A phenylalanine, flanked in its helix by an aspartate and a cysteine, was the most distinctive residue of this site on a DUF3990 domain-containing protein from Alphaproteobacteria. The binder was a helical miniprotein of 64 residues.

Target: MSRHATSFVLGYHGCRREVAARIIAGGLDLDHSDKDYDWLGSGAYFWESDFHRASEWAEFKFKSEAAVIGAVIDLGNCLDLVNRHDLEVVRAAHGKFLDFCTSTQSPVPQNLDLRADPHGDKLLRKLDCAVINFLNNSLDAYDKTTAYDTVRGMFVEGGALYDGSGFREKSHVQIAVRNNNVIKGYFVPRIA

Starting binder: MSEKLKKIADGLDGDFGRDLRDMAKKLEKLAKSDDEEDRRRATKALLHLAFIAEFVLEFRESRR

Backbone model:
Amino acid sequence: MSRHATSFVLGYHGCRREVAARIIAGGLDLDHSDKDYDWLGSGAYFWESDFHRASEWAEFKFKSEAAVIGAVIDLGNCLDLVNRHDLEVVRAAHGKFLDFCTSTQSPVPQNLDLRADPHGDKLLRKLDCAVINFLNNSLDAYDKTTAYDTVRGMFVEGGALYDGSGFREKSHVQIAVRNNNVIKGYFVPRIA
Amino acid sequence: MSEKLKKIADGLDGDFGRDLRDMAKKLEKLAKSDDEEDRRRATKALLHLAFIAEFVLEFRESRR
């Protein structure tokens, strides 16, 4: 038996009300995003512990059809981008990915701003997405028992919180779930 | 199959090494096809496999 506690976190996901209802009823599981600009790669995306941020995004995206579901997530084998060892794994993956692009004369994807991004946040993270997917696709092909279940990172976003601050006003933590078996349950968040 | 990919495949045991060798054989056959597009795709895929395999080897080493 493992003596190590599992790391359960709460994640929040914005979606259409119809989707939320079907997931809560047990008839649907979350699909993985495959967008080429989602910086943690393919997976089901959550804001960690941040219902408010998920709600704001859902309202922007879906307006009157917006909903937020909660999930209890066992991070499992987590590629955690605030861990120095895990950052070095990502750096190594980037090196091999770049070598591949160079050898095949393929363009290297770039992280890009949205057209109206006043803070240069590079909200379209195509480079990071490609690197994380190269990493995880390589490890999945090698040995699924050592593959990462989740990818977690802090997205530094927005202007300085106050003049001279190193804090950015819209920073948040995201989790991409690559193995839906680590989602231990969905719930309807209580609205204050 | 490139000499680099052969060395990597020979150094890997288990299912991954076997699968890598099998894919490389299929791609090498396609790289000799009469169809130019097949040759181009096979060459790119062989390069992709080589860099995947190098990353996997480095990953294994880093966990020691």

All structures here were computed, and every reported effect rests on a prediction of the interface, with nothing measured. Each variant was built on the baseline, meaning the best design so far. Swaps always refer to the binder, whose starting sequence had no reliable pose on the target.

When F16M and F51N were introduced together, predicted binding declined. They removed aromatic rings from the binder's second and third helices, but neither design docked convincingly, so contacts could not explain the drop.

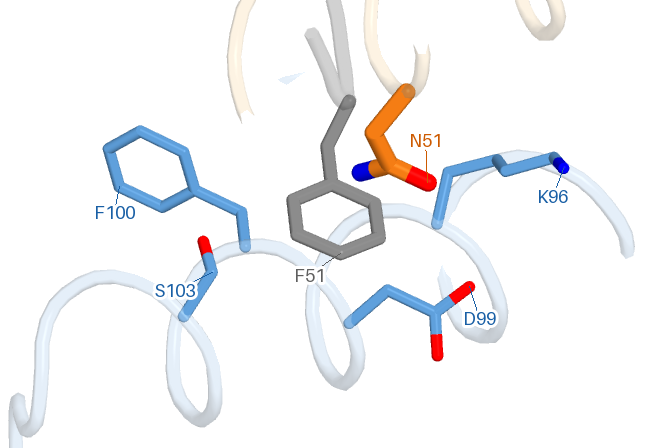
F51N near target Lys96, Asp99, Phe100 and Ser103, with the old side chain gray, the new one orange and target residues blue. Dashes in these pictures mark polar contacts in a single prediction; some don't hold up in repeat predictions, and the text doesn't count them.

Relative to the baseline, V56W with R60M made a poorer predicted binder. The pair added bulk and removed a positive charge on the third helix, and the pose stayed uncertain.

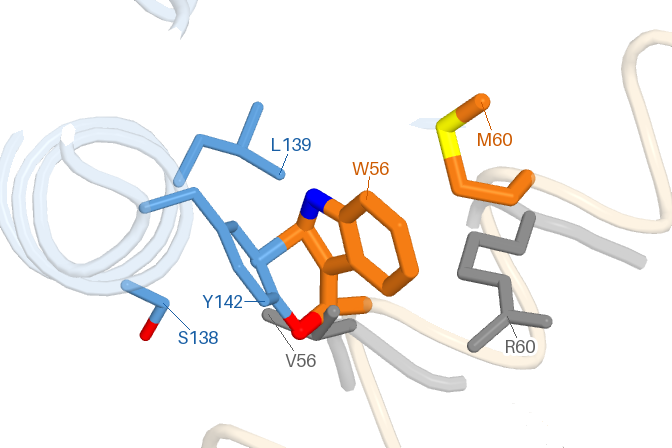
V56W and R60M near target Ser138, Leu139 and Tyr142.

Introduced alone, V56A impaired predicted binding. Trimming this side chain did not settle the pose either, leaving no contacts to interpret.

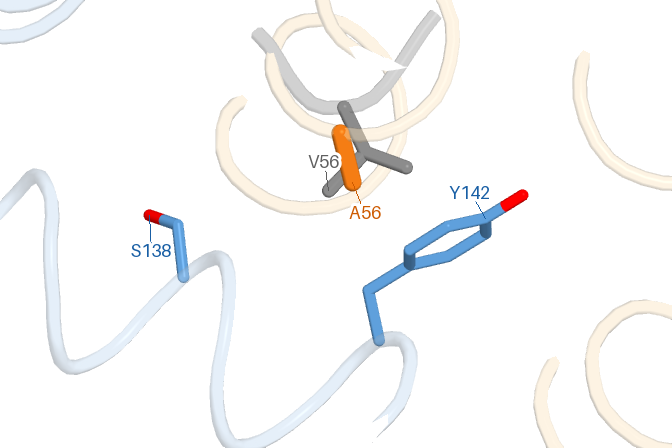
V56A near target Ser138 and Tyr142.

Predicted binding with I52Q improved, and this became the baseline. The binder now had a credible pose, with Gln52 against target Phe134, Ser138 and Tyr142. Glutamine can lay its methylenes on a ring while offering a polar tip, which may have suited this mixed surface better than isoleucine.

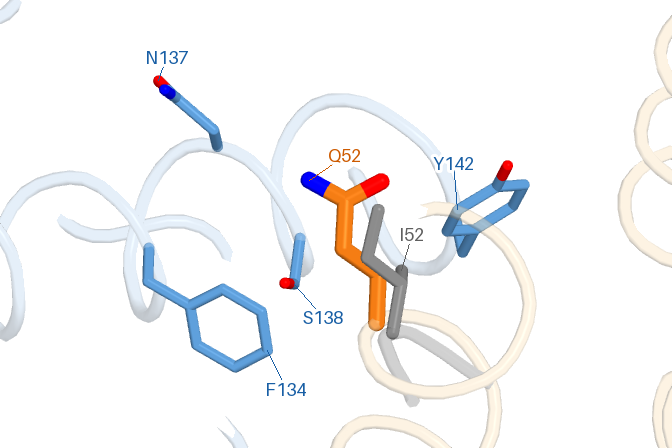
I52Q with target Phe134, Asn137, Ser138 and Tyr142.

Incorporating F51Q reduced predicted affinity. Binder Phe51 had rested on target Asp99, Phe100 and Ser103, and with glutamine the pose became uncertain again. An amide was probably a poor neighbor for the Phe100 ring.

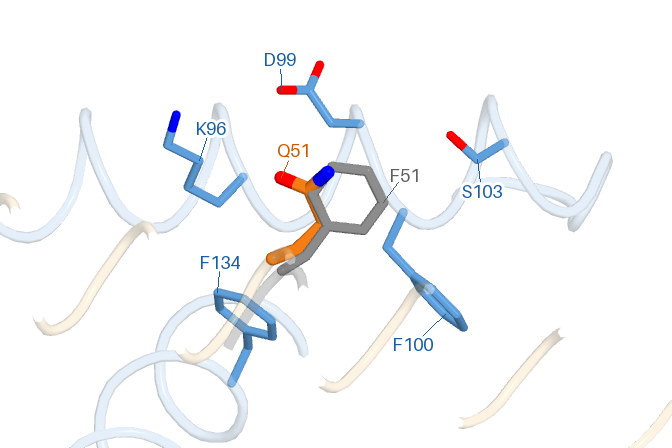
F51Q with target Asp99, Phe100 and Ser103.

The F51N variant showed greatly reduced predicted binding. It too gave up the packing around target Phe100 and lost the defined pose. Asparagine holds its amide closer to the backbone, with less nonpolar chain to offer, which might explain the steeper fall.

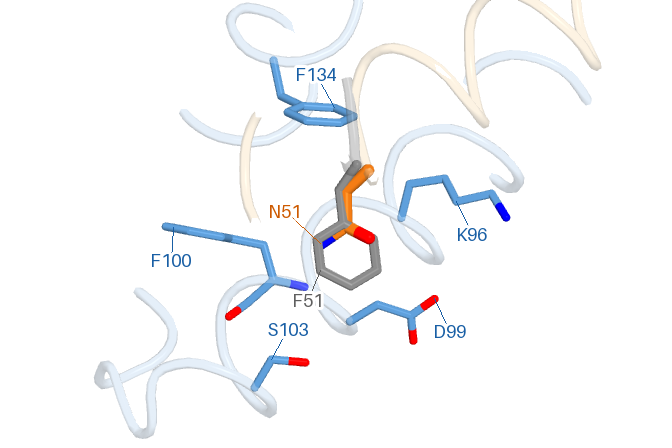
F51N with target Asp99, Phe100 and Ser103.

When F16Y and F59Y went in together, predicted binding improved, and both were kept. Binder residue 16 shifted from target Tyr142 and Asp143 to Ala141 and Tyr142, while residue 59 stayed on Val89 and Leu139 but left Thr146. Binder Gln52 traded its Tyr142 contact for a hydrogen bond to Ser138, Phe55 reached Val89, and Arg60 gave up a salt bridge with Asp143 to lie on Tyr142. Tyrosine retains the ring while adding a water-friendly hydroxyl, plausibly useful at an interface edge, but neither swap could be credited separately.

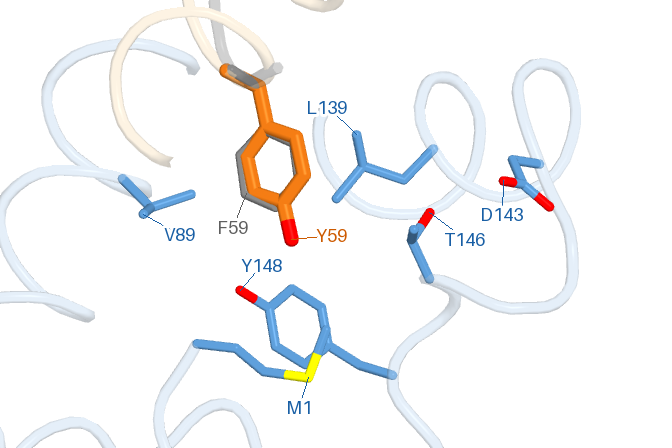
F59Y with target Val89, Leu139 and Thr146.

Relative to the baseline, F51A made a roughly equivalent predicted binder and was not adopted. The ring had touched target Lys96, Asp99, Phe100 and Ser103, whereas alanine sat against Phe100 and Phe134. Binder Glu58 gained contact with Ala92, but Gln52 lost its hydrogen bond and Glu54 its salt bridge to Lys96. Since a methyl group sufficed, the earlier amides had probably suffered from their polarity more than from the missing ring.

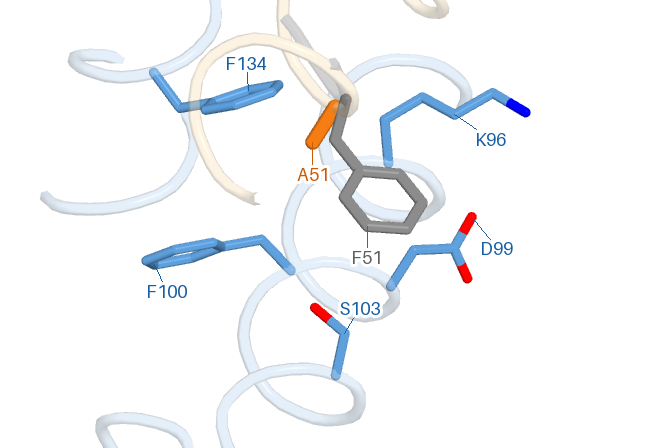
F51A with target Lys96, Asp99, Phe100, Ser103 and Phe134.

Introduced into this binder, H48L improved predicted binding and was carried forward. Both side chains lay against target Phe100 and Phe134, so the likely gain was a fully nonpolar partner for those rings. It came despite the loss of the hydrogen bond from binder Gln52 to Ser138.

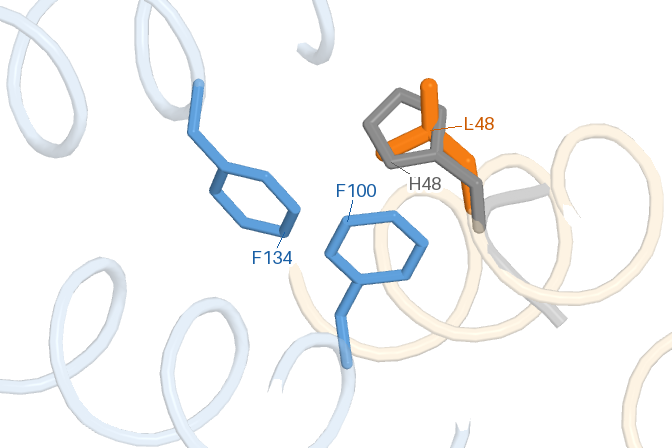
H48L with target Phe100 and Phe134.

Predicted binding with L48H and F55H worsened sharply, and no dependable pose remained. Binder Leu48 had covered target Phe100 and Phe134, while Phe55 had nestled among Val89, Ala92, Ala93, Lys96, Phe134, Leu135, Ser138 and Leu139. His48 had been compatible with a pose before, so suspicion fell on putting a polar imidazole into the largely greasy pocket around residue 55, though that swap was not tested alone.

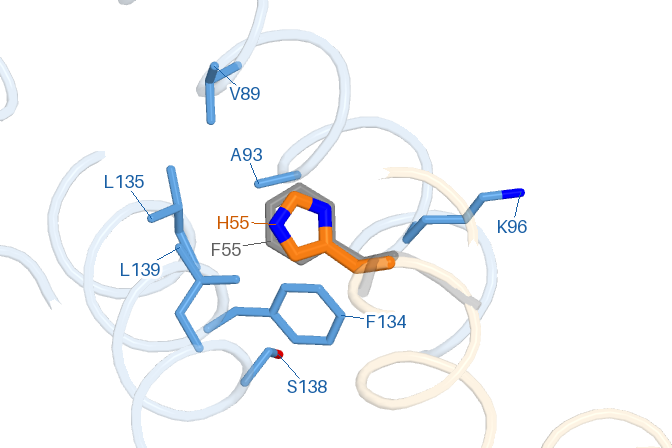
F55H, with the variant laid onto the earlier design's pose, among target Val89, Ala93, Lys96, Phe134, Leu135 and Leu139.

Incorporating E54K and Y59N cut predicted affinity heavily. Binder Glu54 had formed a salt bridge with target Lys96, albeit near the like-charged Asp99. Lysine still touched Lys96, but the bridge passed to binder Glu58. Asn59 only grazed Val89 and Leu139, which tyrosine had covered, and Arg60 came off Tyr142. The charge reversal, the lost packing or both could have been responsible.

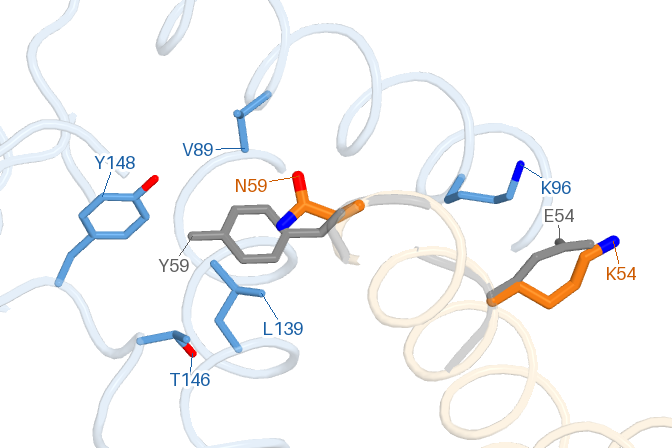
Y59N and E54K with target Val89, Lys96 and Leu139.

The K44R variant showed essentially unchanged predicted binding, so lysine stayed. Lysine had leaned on target Phe100 and Thr104, while arginine kept Phe100 and hydrogen bonded to Thr104 and Ser106. Such bonds compete with water and may have brought little net benefit.

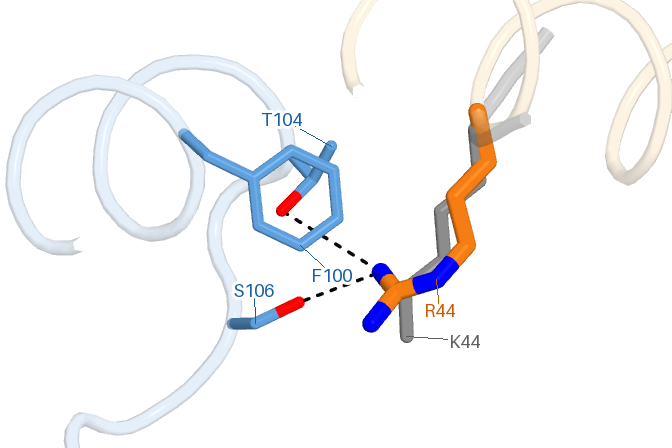
K44R with target Phe100, Thr104 and Ser106.

When L48V and R60K were introduced, predicted binding declined steeply. Binder Val48 still met target Phe100 but no longer reached Phe134, while Lys60 lay on Tyr142 as arginine had. Binder Glu58 gained a salt bridge to Lys96 and Glu54 moved away from Asp99, without rescuing the design. Valine, shorter and less suited to helices, was the likelier cause, although R60K could have contributed.

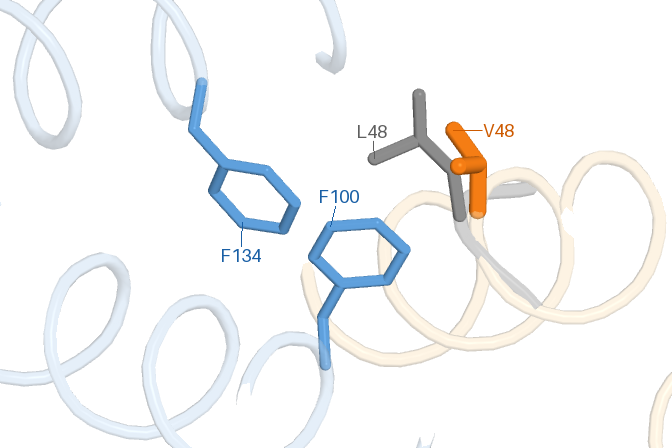
L48V with target Phe100 and Phe134.

Relative to the baseline, D19Y made a better predicted binder and was kept. Aspartate had made no lasting contact, whereas tyrosine reached from the binder's second helix to target Ala141. Covering that small nonpolar side chain with a ring probably extended the interface.

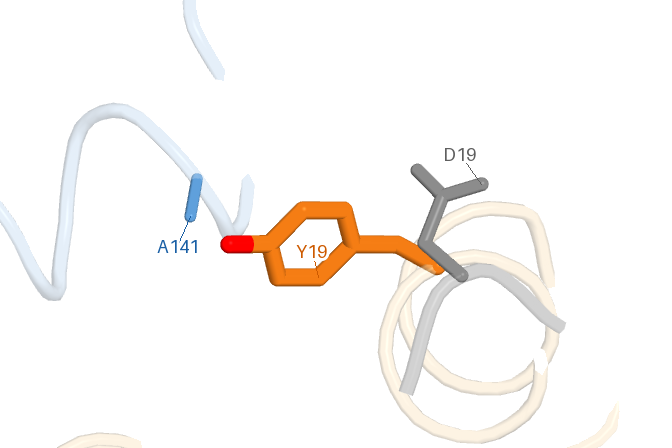
D19Y with target Ala141.

Introduced into this new baseline, K44R had no clear effect on predicted binding and was left out. Here lysine already hydrogen bonded to target Ser106, besides touching Phe100 and Thr104. Arginine stayed on Phe100 and bonded to Thr104 and Ser106, apparently an even trade.

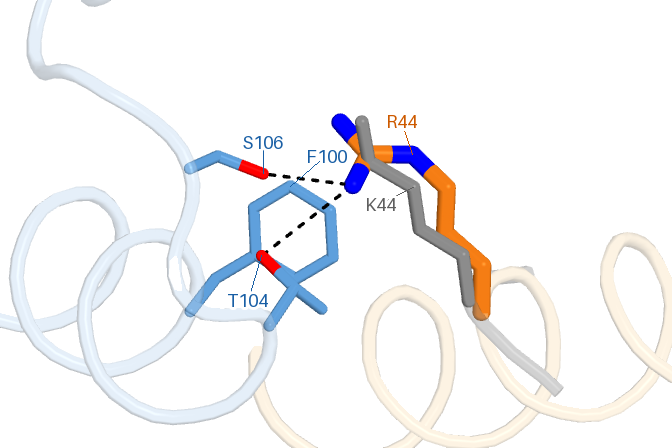
K44R with target Phe100, Thr104 and Ser106.

Predicted binding with F51A held on this baseline too, and phenylalanine was retained. Contacts again shifted from target Asp99, Phe100 and Ser103 to Phe100 and Phe134. Binder Glu58 met Ala92, and Glu54 lost its salt bridge to Lys96.

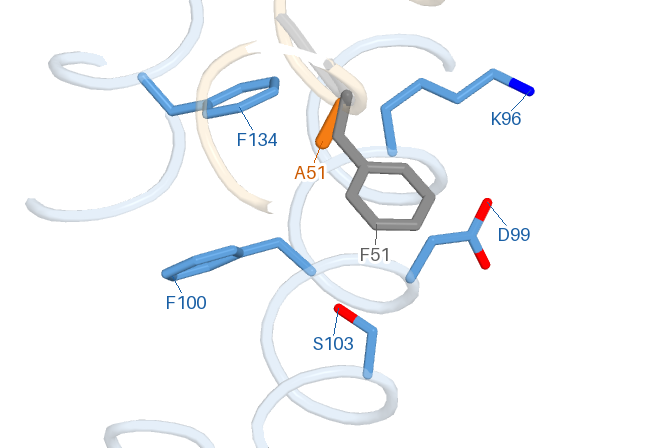
F51A with target Asp99, Phe100, Ser103 and Phe134.

Incorporating L48P drastically reduced predicted affinity. Proline left target Phe134 and sat against Phe100, Ser103 and Thr104. Binder Tyr19 lost Ala141, and Lys44 lost Phe100 and Thr104. New hydrogen bonds from binder Gln52 to Ser138 and Tyr59 to Tyr148 did not compensate. Proline lacks the backbone NH that a helix relies on, so it probably distorted the main binding helix.

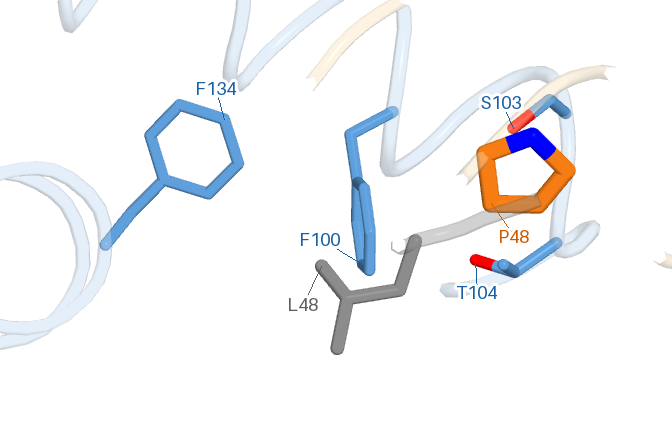
L48P with target Phe100, Ser103, Thr104 and Phe134.

The variant with L47H and E58V showed improved predicted binding, and both swaps were kept. Binder His47 preserved leucine's packing on target Phe100 and Thr104 and added a hydrogen bond to Ser103, a sensible fit where a ring borders hydroxyl groups. Val58, like the glutamate before it, only brushed Ala92 and Lys96. The visible gain was at residue 47, but the pair was never separated.

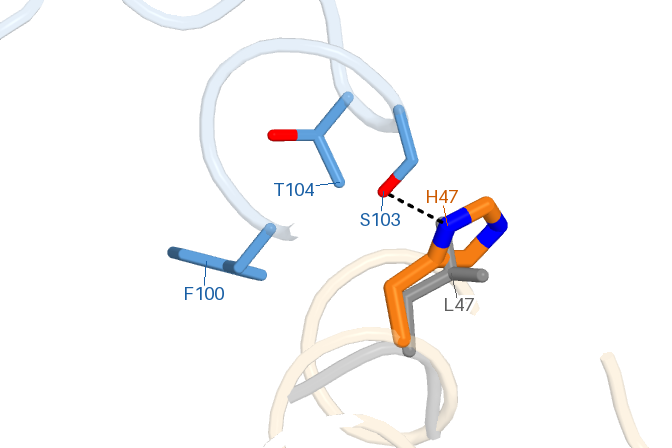
L47H with target Phe100, Ser103 and Thr104.

That design was the best overall, carrying F16Y, D19Y, L47H, H48L, I52Q, E58V and F59Y. It had a confidently modelled interface and was predicted to bind far better than the start.

Final binder: MSEKLKKIADGLDGDYGRYLRDMAKKLEKLAKSDDEEDRRRATKALHLLAFQAEFVLVYRESRR

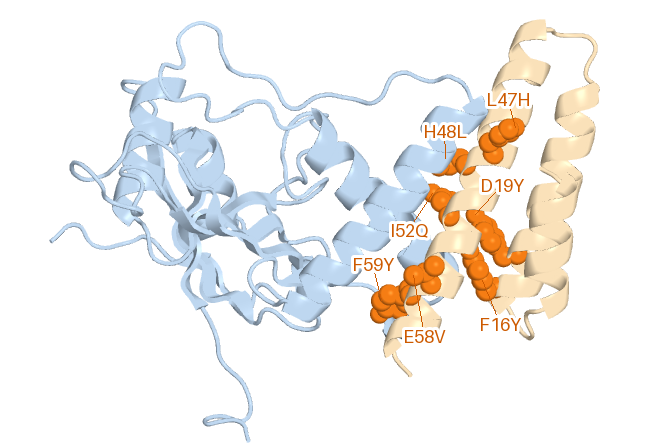
The final complex, with the target pale blue, the binder pale orange and side chains that differ from the start as orange spheres.

The predictions favored a binder whose third helix carried the interface, with nonpolar side chains at its center. Binder Phe55 filled the pocket lined by target Val89, Ala93, Phe134 and Leu135, and Leu48 spanned Phe100 and Phe134. Position 51 accepted phenylalanine or alanine beside Phe100. Toward the edges, the favored design placed Tyr59 on Val89 and Leu139, Tyr16 and Tyr19 around Ala141, and Val56 and Arg60 against Tyr142. Polar residues fitted where the target offered polar partners: Gln52 by Ser138, His47 by Ser103 and Glu54 by Lys96. Lysine and arginine served equally at 44.

The clearest things to avoid were amides at 51 and proline at 48, where histidine also trailed leucine. Valine at 48, histidine at 55, lysine at 54 and asparagine at 59 were suspect, though each was seen only in a paired swap. Extra hydrogen bonds were no guarantee of better predicted binding, and the better designs kept the target's hydrophobic center covered.